The target is inorganic diphosphatase from Symbiobacterium.

Target sequence: MQNVVDILVEIPRGSQNKYVWDPVRRRIRLDRVLHSSIHYPSDYGIVLGTHAEDGRPLDALVIVTIPTFPGCVLQGKVIGCLKTRDEKGEDIKIIAVPVHDPRLSQYETLADIAPHRLKEIEYFFHAYKELEGKQVEIQGWGTAAEAMAAIAAHRVKPE

Starting minibinder: QSWEEILEELKAVVGPDRADYLLEAIQEAKEKGLSRDAVVDIFKRVFSGEVREVLKRLIEELFQ

Folding the sequences together gives this model.
Amino acid sequence: MQNVVDILVEIPRGSQNKYVWDPVRRRIRLDRVLHSSIHYPSDYGIVLGTHAEDGRPLDALVIVTIPTFPGCVLQGKVIGCLKTRDEKGEDIKIIAVPVHDPRLSQYETLADIAPHRLKEIEYFFHAYKELEGKQVEIQGWGTAAEAMAAIAAHRVKPE
Amino acid sequence: QSWEEILEELKAVVGPDRADYLLEAIQEAKEKGLSRDAVVDIFKRVFSGEVREVLKRLIEELFQ
């Protein structure tokens, strides 16, 4: 199956808590509680096997019907990406669906997602740091091919 | 400047193994039909600073 990656979920859909993976202690910790009443629109975490120059893995949002839990590893099929810019510069978020949910596993591209769901995702990332005094610019959606290119660029050579 | 020379610059910044991985990633993106501008845009979101500038030049040369 093409475009499938392992994703470690940090933050389940509906959470106001921002959990993060601590790679040193190998545990999930609470980074902060979001300052507004906004909640994560779906499961959010990291693409395993990816590593930027600064040690940060590539972020992923997994479209789910039922939330998983912090620390859950799932196989995600990549269907696109969201391009943003924040206080740290330009960024990209992988959009995936869980391979093991038959309601979603047939999805191939962002065109398979209800347009309002995509608007909710854009709004979340635009707004979620606003009360912390930080701005996030939504620059647009990208294709699954673009998302896979980002993953390849982030890939760490195995052992 | 040739892409081989730019690759040597990249190796000096990120190390030879990471540079080879990045070259492969660029070539795969090209083979899958991504445009030069799309590949530059994606890589600028992944990298910053000197690495980003060297990669941009490498991508531009490989897409000639």

Every structure and outcome here is a computed prediction, and none comes from an experiment.

## Mutant 1: position 22

The first replacement is leucine 22 to methionine, in the binder's second helix, where the leucine rests against the target's Ala153. It is predicted to be neutral, so the starting design remains the current lead. Met22 keeps no lasting hold on the target, which suggests that this contact contributes little.

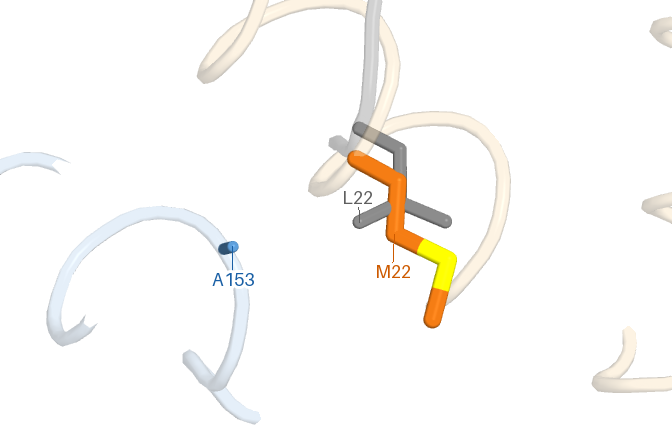
Leucine 22 to methionine beside Ala153, with the old side chain in gray, the new one in orange and the target in blue. Throughout, dashed lines are the polar contacts of just the one model drawn; some don't hold up in repeat predictions, and the text doesn't count them.

## Mutant 2: positions 17, 45 and 46

This mutant combines aspartate 17 to tryptophan, arginine 45 to tyrosine and valine 46 to threonine. Asp17 only grazes the target's Lys157. In the binder's third helix, Arg45 lies against the target's Lys83, Glu90, Asp91 and Ile92, and hydrogen bonds to Gln139 and the backbones of Thr84 and Asp91. Val46 covers the target's Ala150, Ala153 and His154.

The mutant ranks worse. Trp17 reaches the target's Val156, Lys157 and Pro158, and Thr46 hydrogen bonds to His154, but Tyr45 makes none of the arginine's hydrogen bonds. That loss may outweigh the gains.

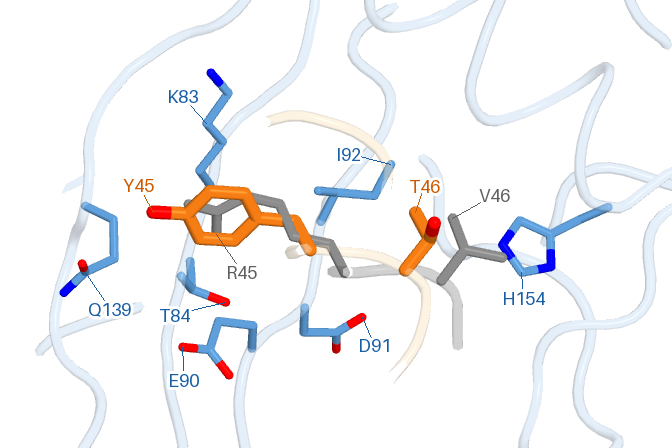
Arginine 45 to tyrosine and valine 46 to threonine, with target residues including Asp91, Gln139 and His154.

## Mutant 3: positions 42, 44 and 47

Next come isoleucine 42 to asparagine, lysine 44 to leucine and phenylalanine 47 to leucine. Ile42 sits on Glu146, Ala149 and Ala150 of a target helix, Lys44 leans on the target's Glu90, and Phe47 reaches its Ala153 from a loop.

The combination is predicted to be severely damaging, and the binder can no longer be placed reliably. A polar asparagine plausibly suits the alanine surface poorly, though either leucine could share the blame.

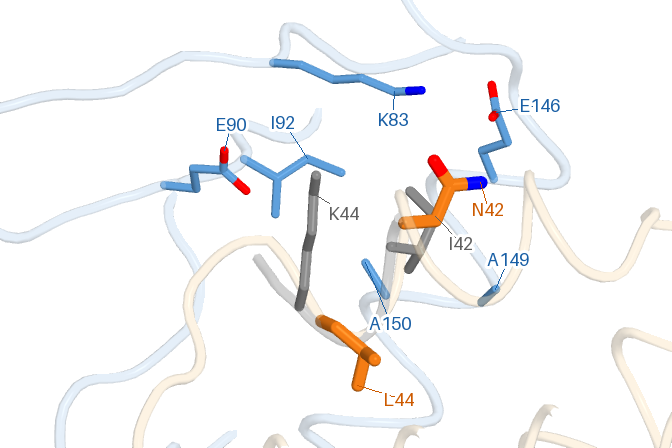
Isoleucine 42 to asparagine and lysine 44 to leucine, overlaid on the earlier design's pose near the target's Glu90, Ala149 and Ala150.

## Mutant 4: positions 21, 34 and 44

The replacements are tyrosine 21 to lysine, leucine 34 to threonine and lysine 44 to alanine. Tyr21 touches the target's Lys157, Leu34 extends from a loop onto its Ala145 and Glu146, and Lys44 meets its Glu90.

This one ranks worse, with an uncertain binding position. Lys21 might be repelled by the target's lysine, and the shorter side chains at 34 and 44 may give up packing.

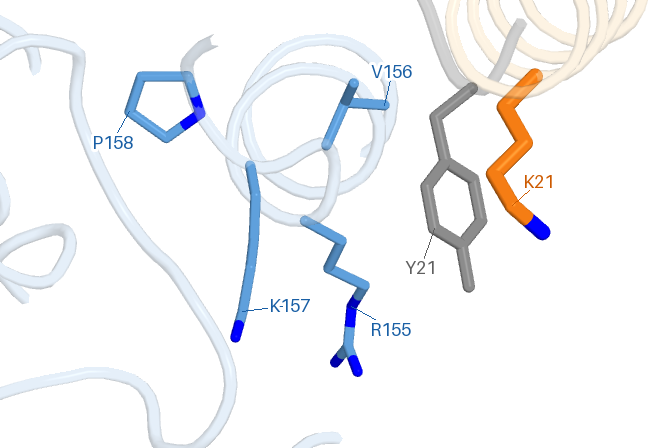
Tyrosine 21 to lysine beside the target's Arg155, Val156, Lys157 and Pro158.

## Mutant 5: positions 21, 45 and 47

Here we have tyrosine 21 to phenylalanine, arginine 45 to glutamine and phenylalanine 47 to histidine. The original residues meet the target at Lys157, the site around Asp91, and Ala153, respectively.

The set is predicted to be strongly deleterious, and no dependable complex emerges. Glutamine can donate hydrogen bonds but lacks arginine's reach and charge, which is one possible cause.

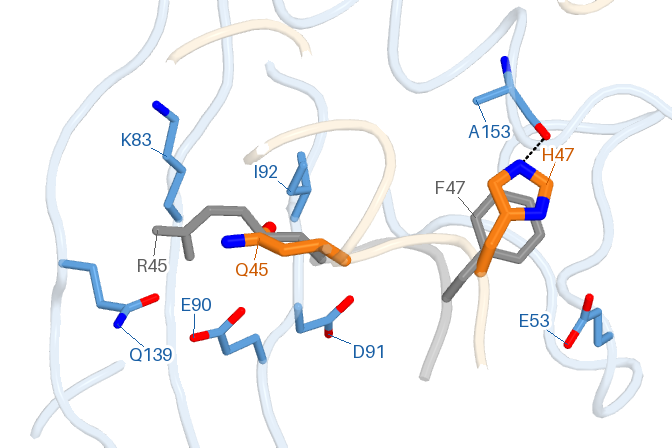
Arginine 45 to glutamine and phenylalanine 47 to histidine, with target residues including Asp91, Gln139 and Ala153.

## Mutant 6: positions 34, 43 and 45

This mutant carries leucine 34 to methionine, phenylalanine 43 to leucine and arginine 45 to leucine. Leu34 covers the target's Ala145 and Glu146, Phe43 touches its Ala153, and Arg45 bonds to its strands.

It ranks far worse, with no clear docking position. A leucine side chain cannot hydrogen bond, so position 45 is a suspect, although the two hydrophobic swaps may also disturb the fit.

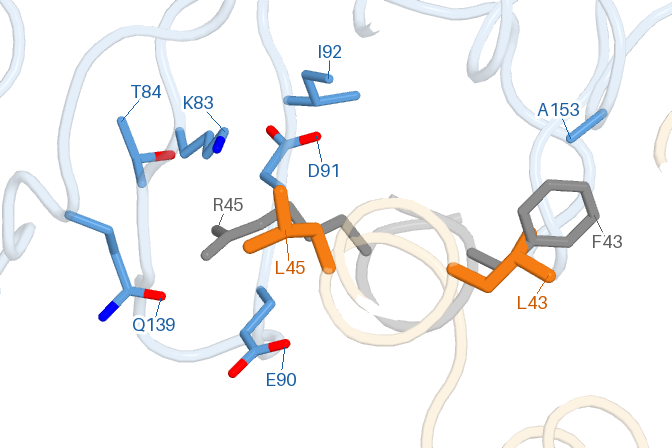
Arginine 45 to leucine and phenylalanine 43 to leucine, with target residues including Thr84, Asp91 and Ala153.

## Mutant 7: positions 14, 45 and 47

Valine 14 to isoleucine alters a first-helix residue with no regular target contact. It comes with arginine 45 to asparagine, at the site around the target's Asp91, and phenylalanine 47 to tyrosine, beside its Ala153.

Together they are predicted to be very damaging, leaving the binder's placement unresolved. Asparagine is probably too short to bridge the arginine's partners, but its effect is not isolated.

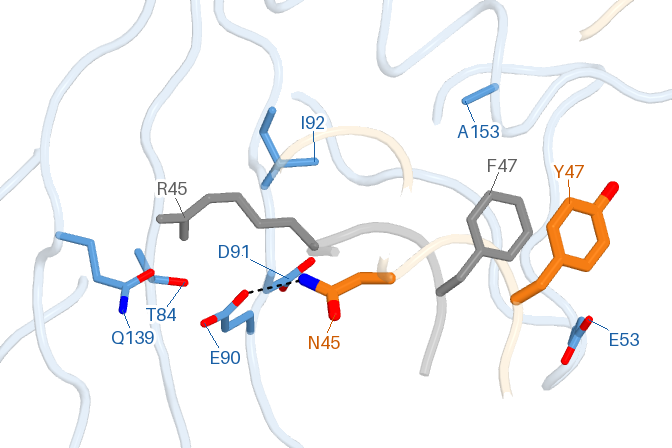
Arginine 45 to asparagine and phenylalanine 47 to tyrosine, with target residues including Asp91, Gln139 and Ala153.

## Mutant 8: position 48

Serine 48 to lysine changes the loop after the binder's third helix, where the serine has no consistent target partner. The mutant ranks better and becomes the current lead.

Lys48 hydrogen bonds to the backbone of the target's Glu90. Its length likely lets it cross a gap that serine cannot, and a positive charge should suit this acidic neighborhood.

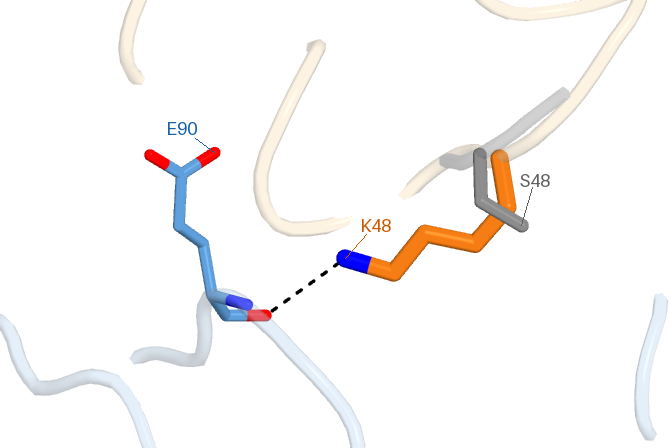
Serine 48 to lysine near the target's Glu90.

## Mutant 9: position 25

Alanine 25 to glycine removes a second-helix methyl group that rests on the target's Ala152. The replacement is predicted to be deleterious.

Gly25 hardly reaches Ala152, and the binder's Val46 loses touch with the target's Ala150, though Tyr21 settles against its Lys157. The methyl probably fills a small gap, and glycine also tends to destabilize helices.

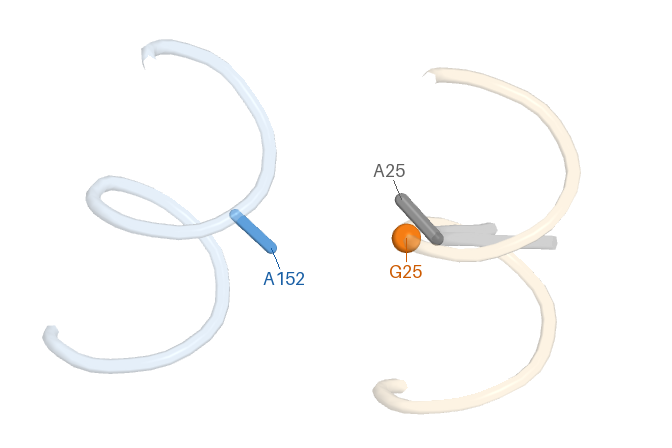
Alanine 25 to glycine opposite the target's Ala152.

## Mutant 10: position 43

Phenylalanine 43 to isoleucine swaps out a third-helix ring that touches the target's Ala153. This ranks worse than the current lead.

Ile43 makes no sustained target contact. Being hydrophobic is apparently not enough here, since the smaller, branched side chain seems to lack the necessary reach.

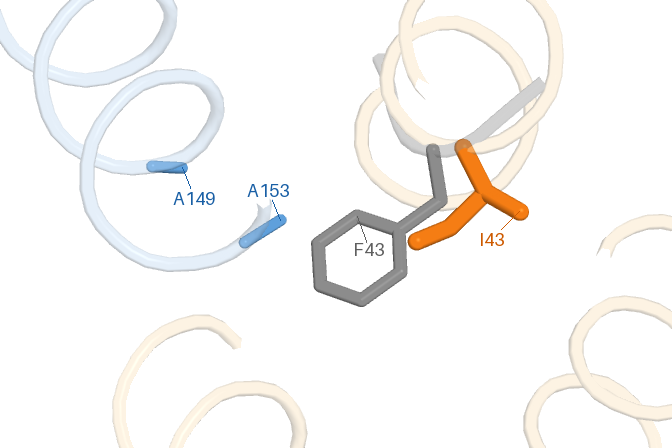
Phenylalanine 43 to isoleucine near the target's Ala149 and Ala153.

## Mutant 11: position 34

Leucine 34 to arginine puts a charge on the loop residue covering the target's Ala145 and Glu146. On its own, it is predicted to be highly damaging.

The modelled complex becomes unreliable. Although Glu146 might look like a salt bridge partner, the result suggests that this spot prefers leucine's compact, nonpolar shape.

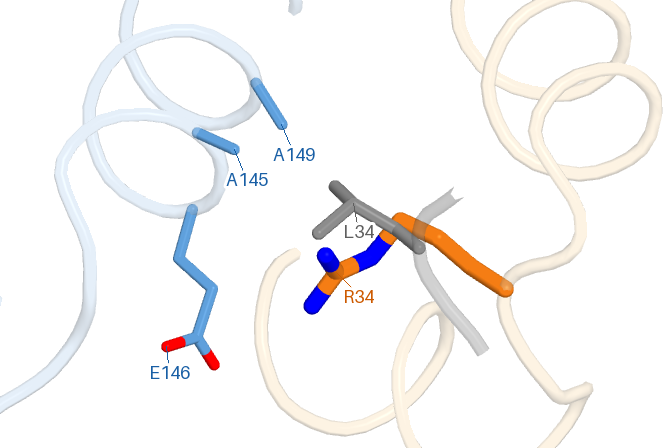
Leucine 34 to arginine by the target's Ala145, Glu146 and Ala149.

## Mutant 12: positions 38, 45 and 46

Alanine 38 to tyrosine, arginine 45 to methionine and valine 46 to alanine all fall in the third helix. Ala38 brushes the target's Glu146, Arg45 bonds around its Asp91, and Val46 meets its Ala150, Ala153 and His154.

The mutant ranks much worse and finds no well-defined position. Methionine mimics arginine's long stem without its hydrogen-bonding tip, and Tyr38 may crowd the interface. The role of Ala46 cannot be separated out.

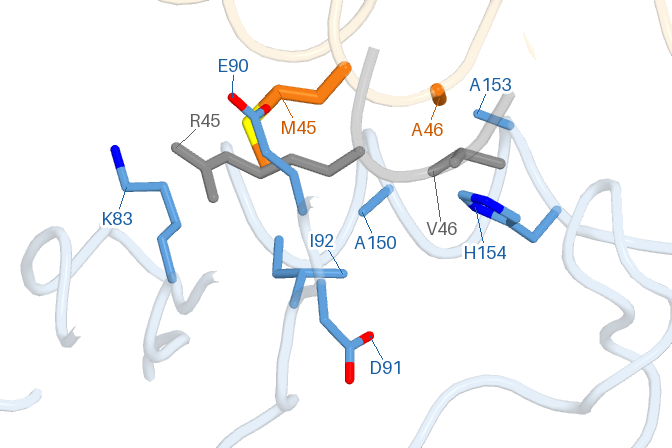
Arginine 45 to methionine and valine 46 to alanine, with target residues including Asp91, Ala153 and His154.

## Mutant 13: positions 32, 50 and 51

Lysine 32 to methionine, in the second helix, joins glutamate 50 to arginine and valine 51 to threonine, in the fourth. None of the original residues consistently touches the target. The trio is predicted to be advantageous, and all three pass into the current lead.

Met32 lies on the target's Ala145 and Ala149, while Thr51 hydrogen bonds to its Glu53. Arg50 finds no steady partner. Covering exposed alanines and offering a hydroxyl to a carboxylate are both plausible gains, but neither is tested alone.

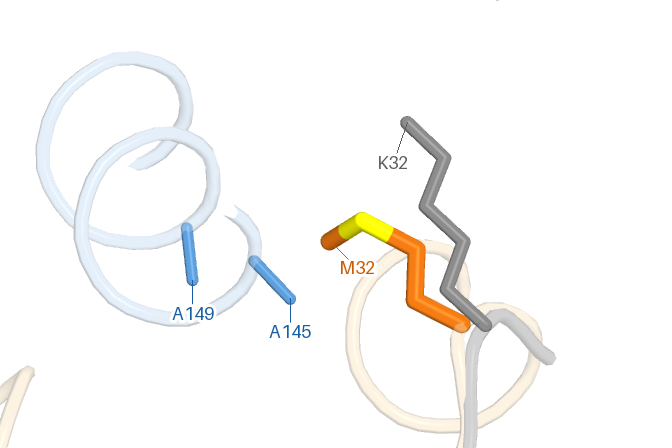
Lysine 32 to methionine beside the target's Ala145 and Ala149.

## Mutant 14: positions 45, 47 and 48

The replacements are arginine 45 to histidine, phenylalanine 47 to proline and lysine 48 to asparagine. Arg45 still bonds around the target's Asp91 and Phe47 touches its Ala153, while Lys48 now hydrogen bonds to the backbone of its Lys88.

This ranks far worse, with no trustworthy arrangement of the two proteins. Two long hydrogen bond donors are shortened at once, and proline may reshape the loop between them.

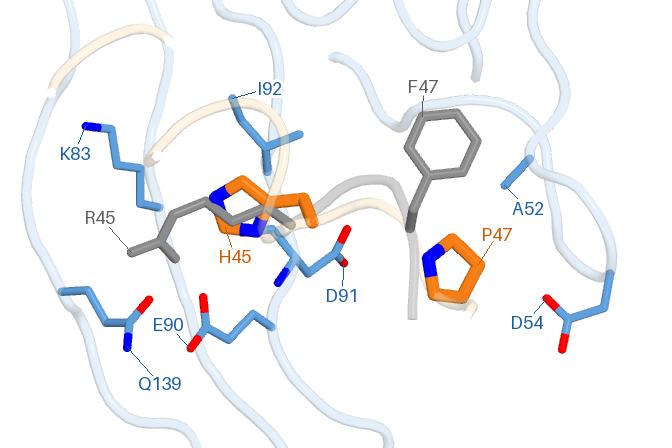
Arginine 45 to histidine and phenylalanine 47 to proline, with target residues including Ala52, Asp91 and Gln139.

## Mutant 15: positions 22, 34 and 44

This mutant has leucine 22 to arginine, leucine 34 to asparagine and lysine 44 to alanine. Leu22 contacts the target's Ala153, Leu34 its Ala145 and Glu146, and Lys44 its Glu90. The predicted effect is strongly deleterious.

Asn34 hydrogen bonds to the backbone of Ala145, but the binder's Met32 slips off the target's alanines, and Arg22 and Ala44 only skim the surface. A salt bridge appears between binder Glu28 and target Arg155, yet the new polar contacts seem unable to offset the lost packing.

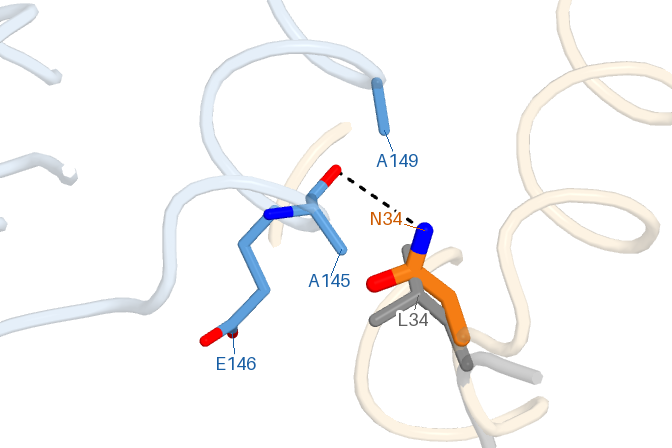
Leucine 34 to asparagine by the target's Ala145, Glu146 and Ala149.

## Mutant 16: positions 21, 46 and 50

Now come tyrosine 21 to aspartate, valine 46 to alanine and arginine 50 to lysine. Tyr21 rests on the target's Lys157, Val46 touches its Ala153 and His154, and Arg50 has no stable partner. The result ranks better, and the current lead takes all three.

Asp21 forms a salt bridge with Lys157, and the binder's Arg18 gains a hydrogen bond to the backbone of the target's Arg155. Ala46 keeps only His154. Charge pairing is an appealing explanation, consistent with the decline seen with Lys21, though it is not isolated. Ala46 also appeared in mutant 12, so its companions there were probably responsible for that drop.

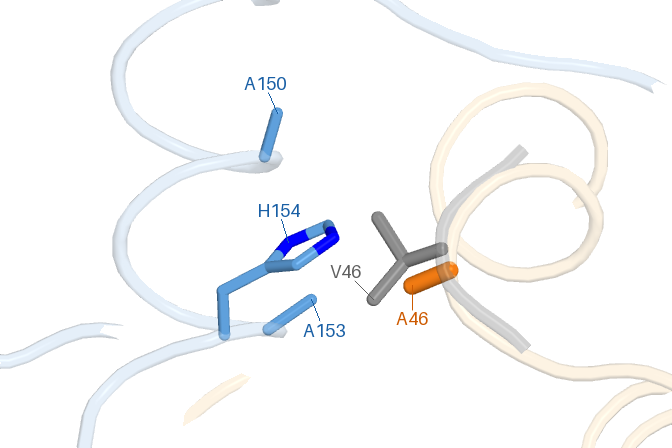
Valine 46 to alanine opposite the target's Ala150, Ala153 and His154.

## Mutant 17: positions 17, 44 and 56

Aspartate 17 to glutamate, lysine 44 to arginine and lysine 56 to arginine all preserve charge. Of the original residues, only Lys44 now meets the target, lightly, at Glu90. The set is predicted to be tolerated without improvement, and is not carried forward.

Arg44 forms a salt bridge with Glu90, but the binder's Arg52 loses its own bridge to that residue, and Ala46 leaves the target's His154. One ion pair seems simply to substitute for another.

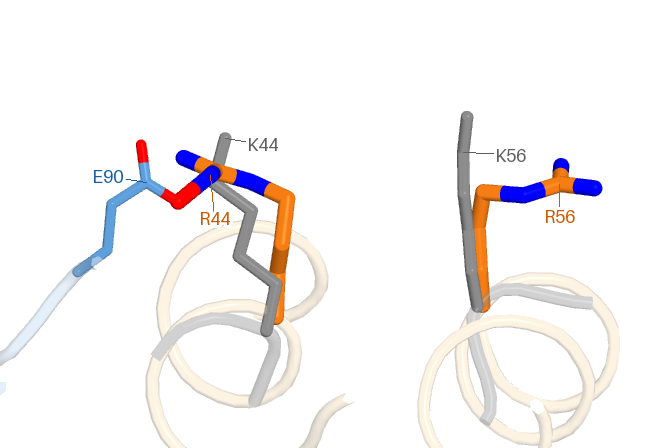
Lysine 44 to arginine and lysine 56 to arginine, shown with the target's Glu90.

## Mutant 18: positions 25, 41 and 45

This mutant brings together alanine 25 to leucine, aspartate 41 to glutamate and arginine 45 to threonine. Ala25 fits against the target's Ala152, Asp41 forms a salt bridge with its Lys83, and Arg45 bonds to its Thr84, Asp91 and Gln139.

It ranks far worse, and the binding mode is left uncertain. Threonine is likely too short for the arginine's bonds, while leucine may overfill the space at Ala152.

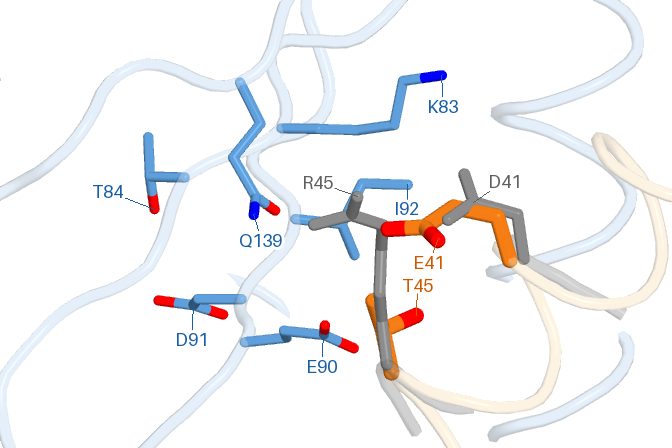
Arginine 45 to threonine and aspartate 41 to glutamate, with target residues including Lys83, Asp91 and Gln139.

## What the target asks of a binder

The best design overall is mutant 16, which ranks far better than the start and has a confidently predicted interface. It carries Asp21, Met32, Ala46, Lys48, Lys50 and Thr51.

Final sequence: QSWEEILEELKAVVGPDRADDLLEAIQEAKEMGLSRDAVVDIFKRAFKGKTREVLKRLIEELFQ

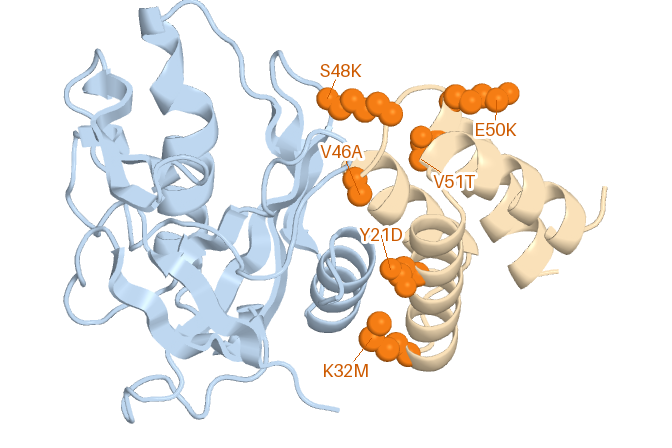
The final complex, with the target in pale blue, the binder in pale orange and side chains that differ from the start as orange spheres.

The predictions favor nonpolar cover for the target's alanine-rich helix, from Ala145 to Ala153. The binder supplies it with Met32, Leu34, Ile42, the ring of Phe43 and the methyl of Ala25. Single replacements argue against glycine at 25, isoleucine at 43 and especially arginine at 34.

At the target's strands, they favor arginine at binder position 45, hydrogen bonding to Gln139 and the backbones of Thr84 and Asp91. Every mutant lacking it ranks worse, although each has other changes too. Lysine at 48 is predicted to be beneficial by itself, apparently by reaching the target's backbone at Lys88 or Glu90.

Around these, the best model pairs opposite charges: binder Asp21, Glu28, Asp41 and Arg52 meet target Lys157, Arg155, Lys83 and Glu90, respectively, while Thr51 donates a hydrogen bond to the target's Glu53. The predictions discourage gaining such polar contacts at the expense of the nonpolar packing or Arg45, and show no benefit in exchanging one salt bridge to Glu90 for another.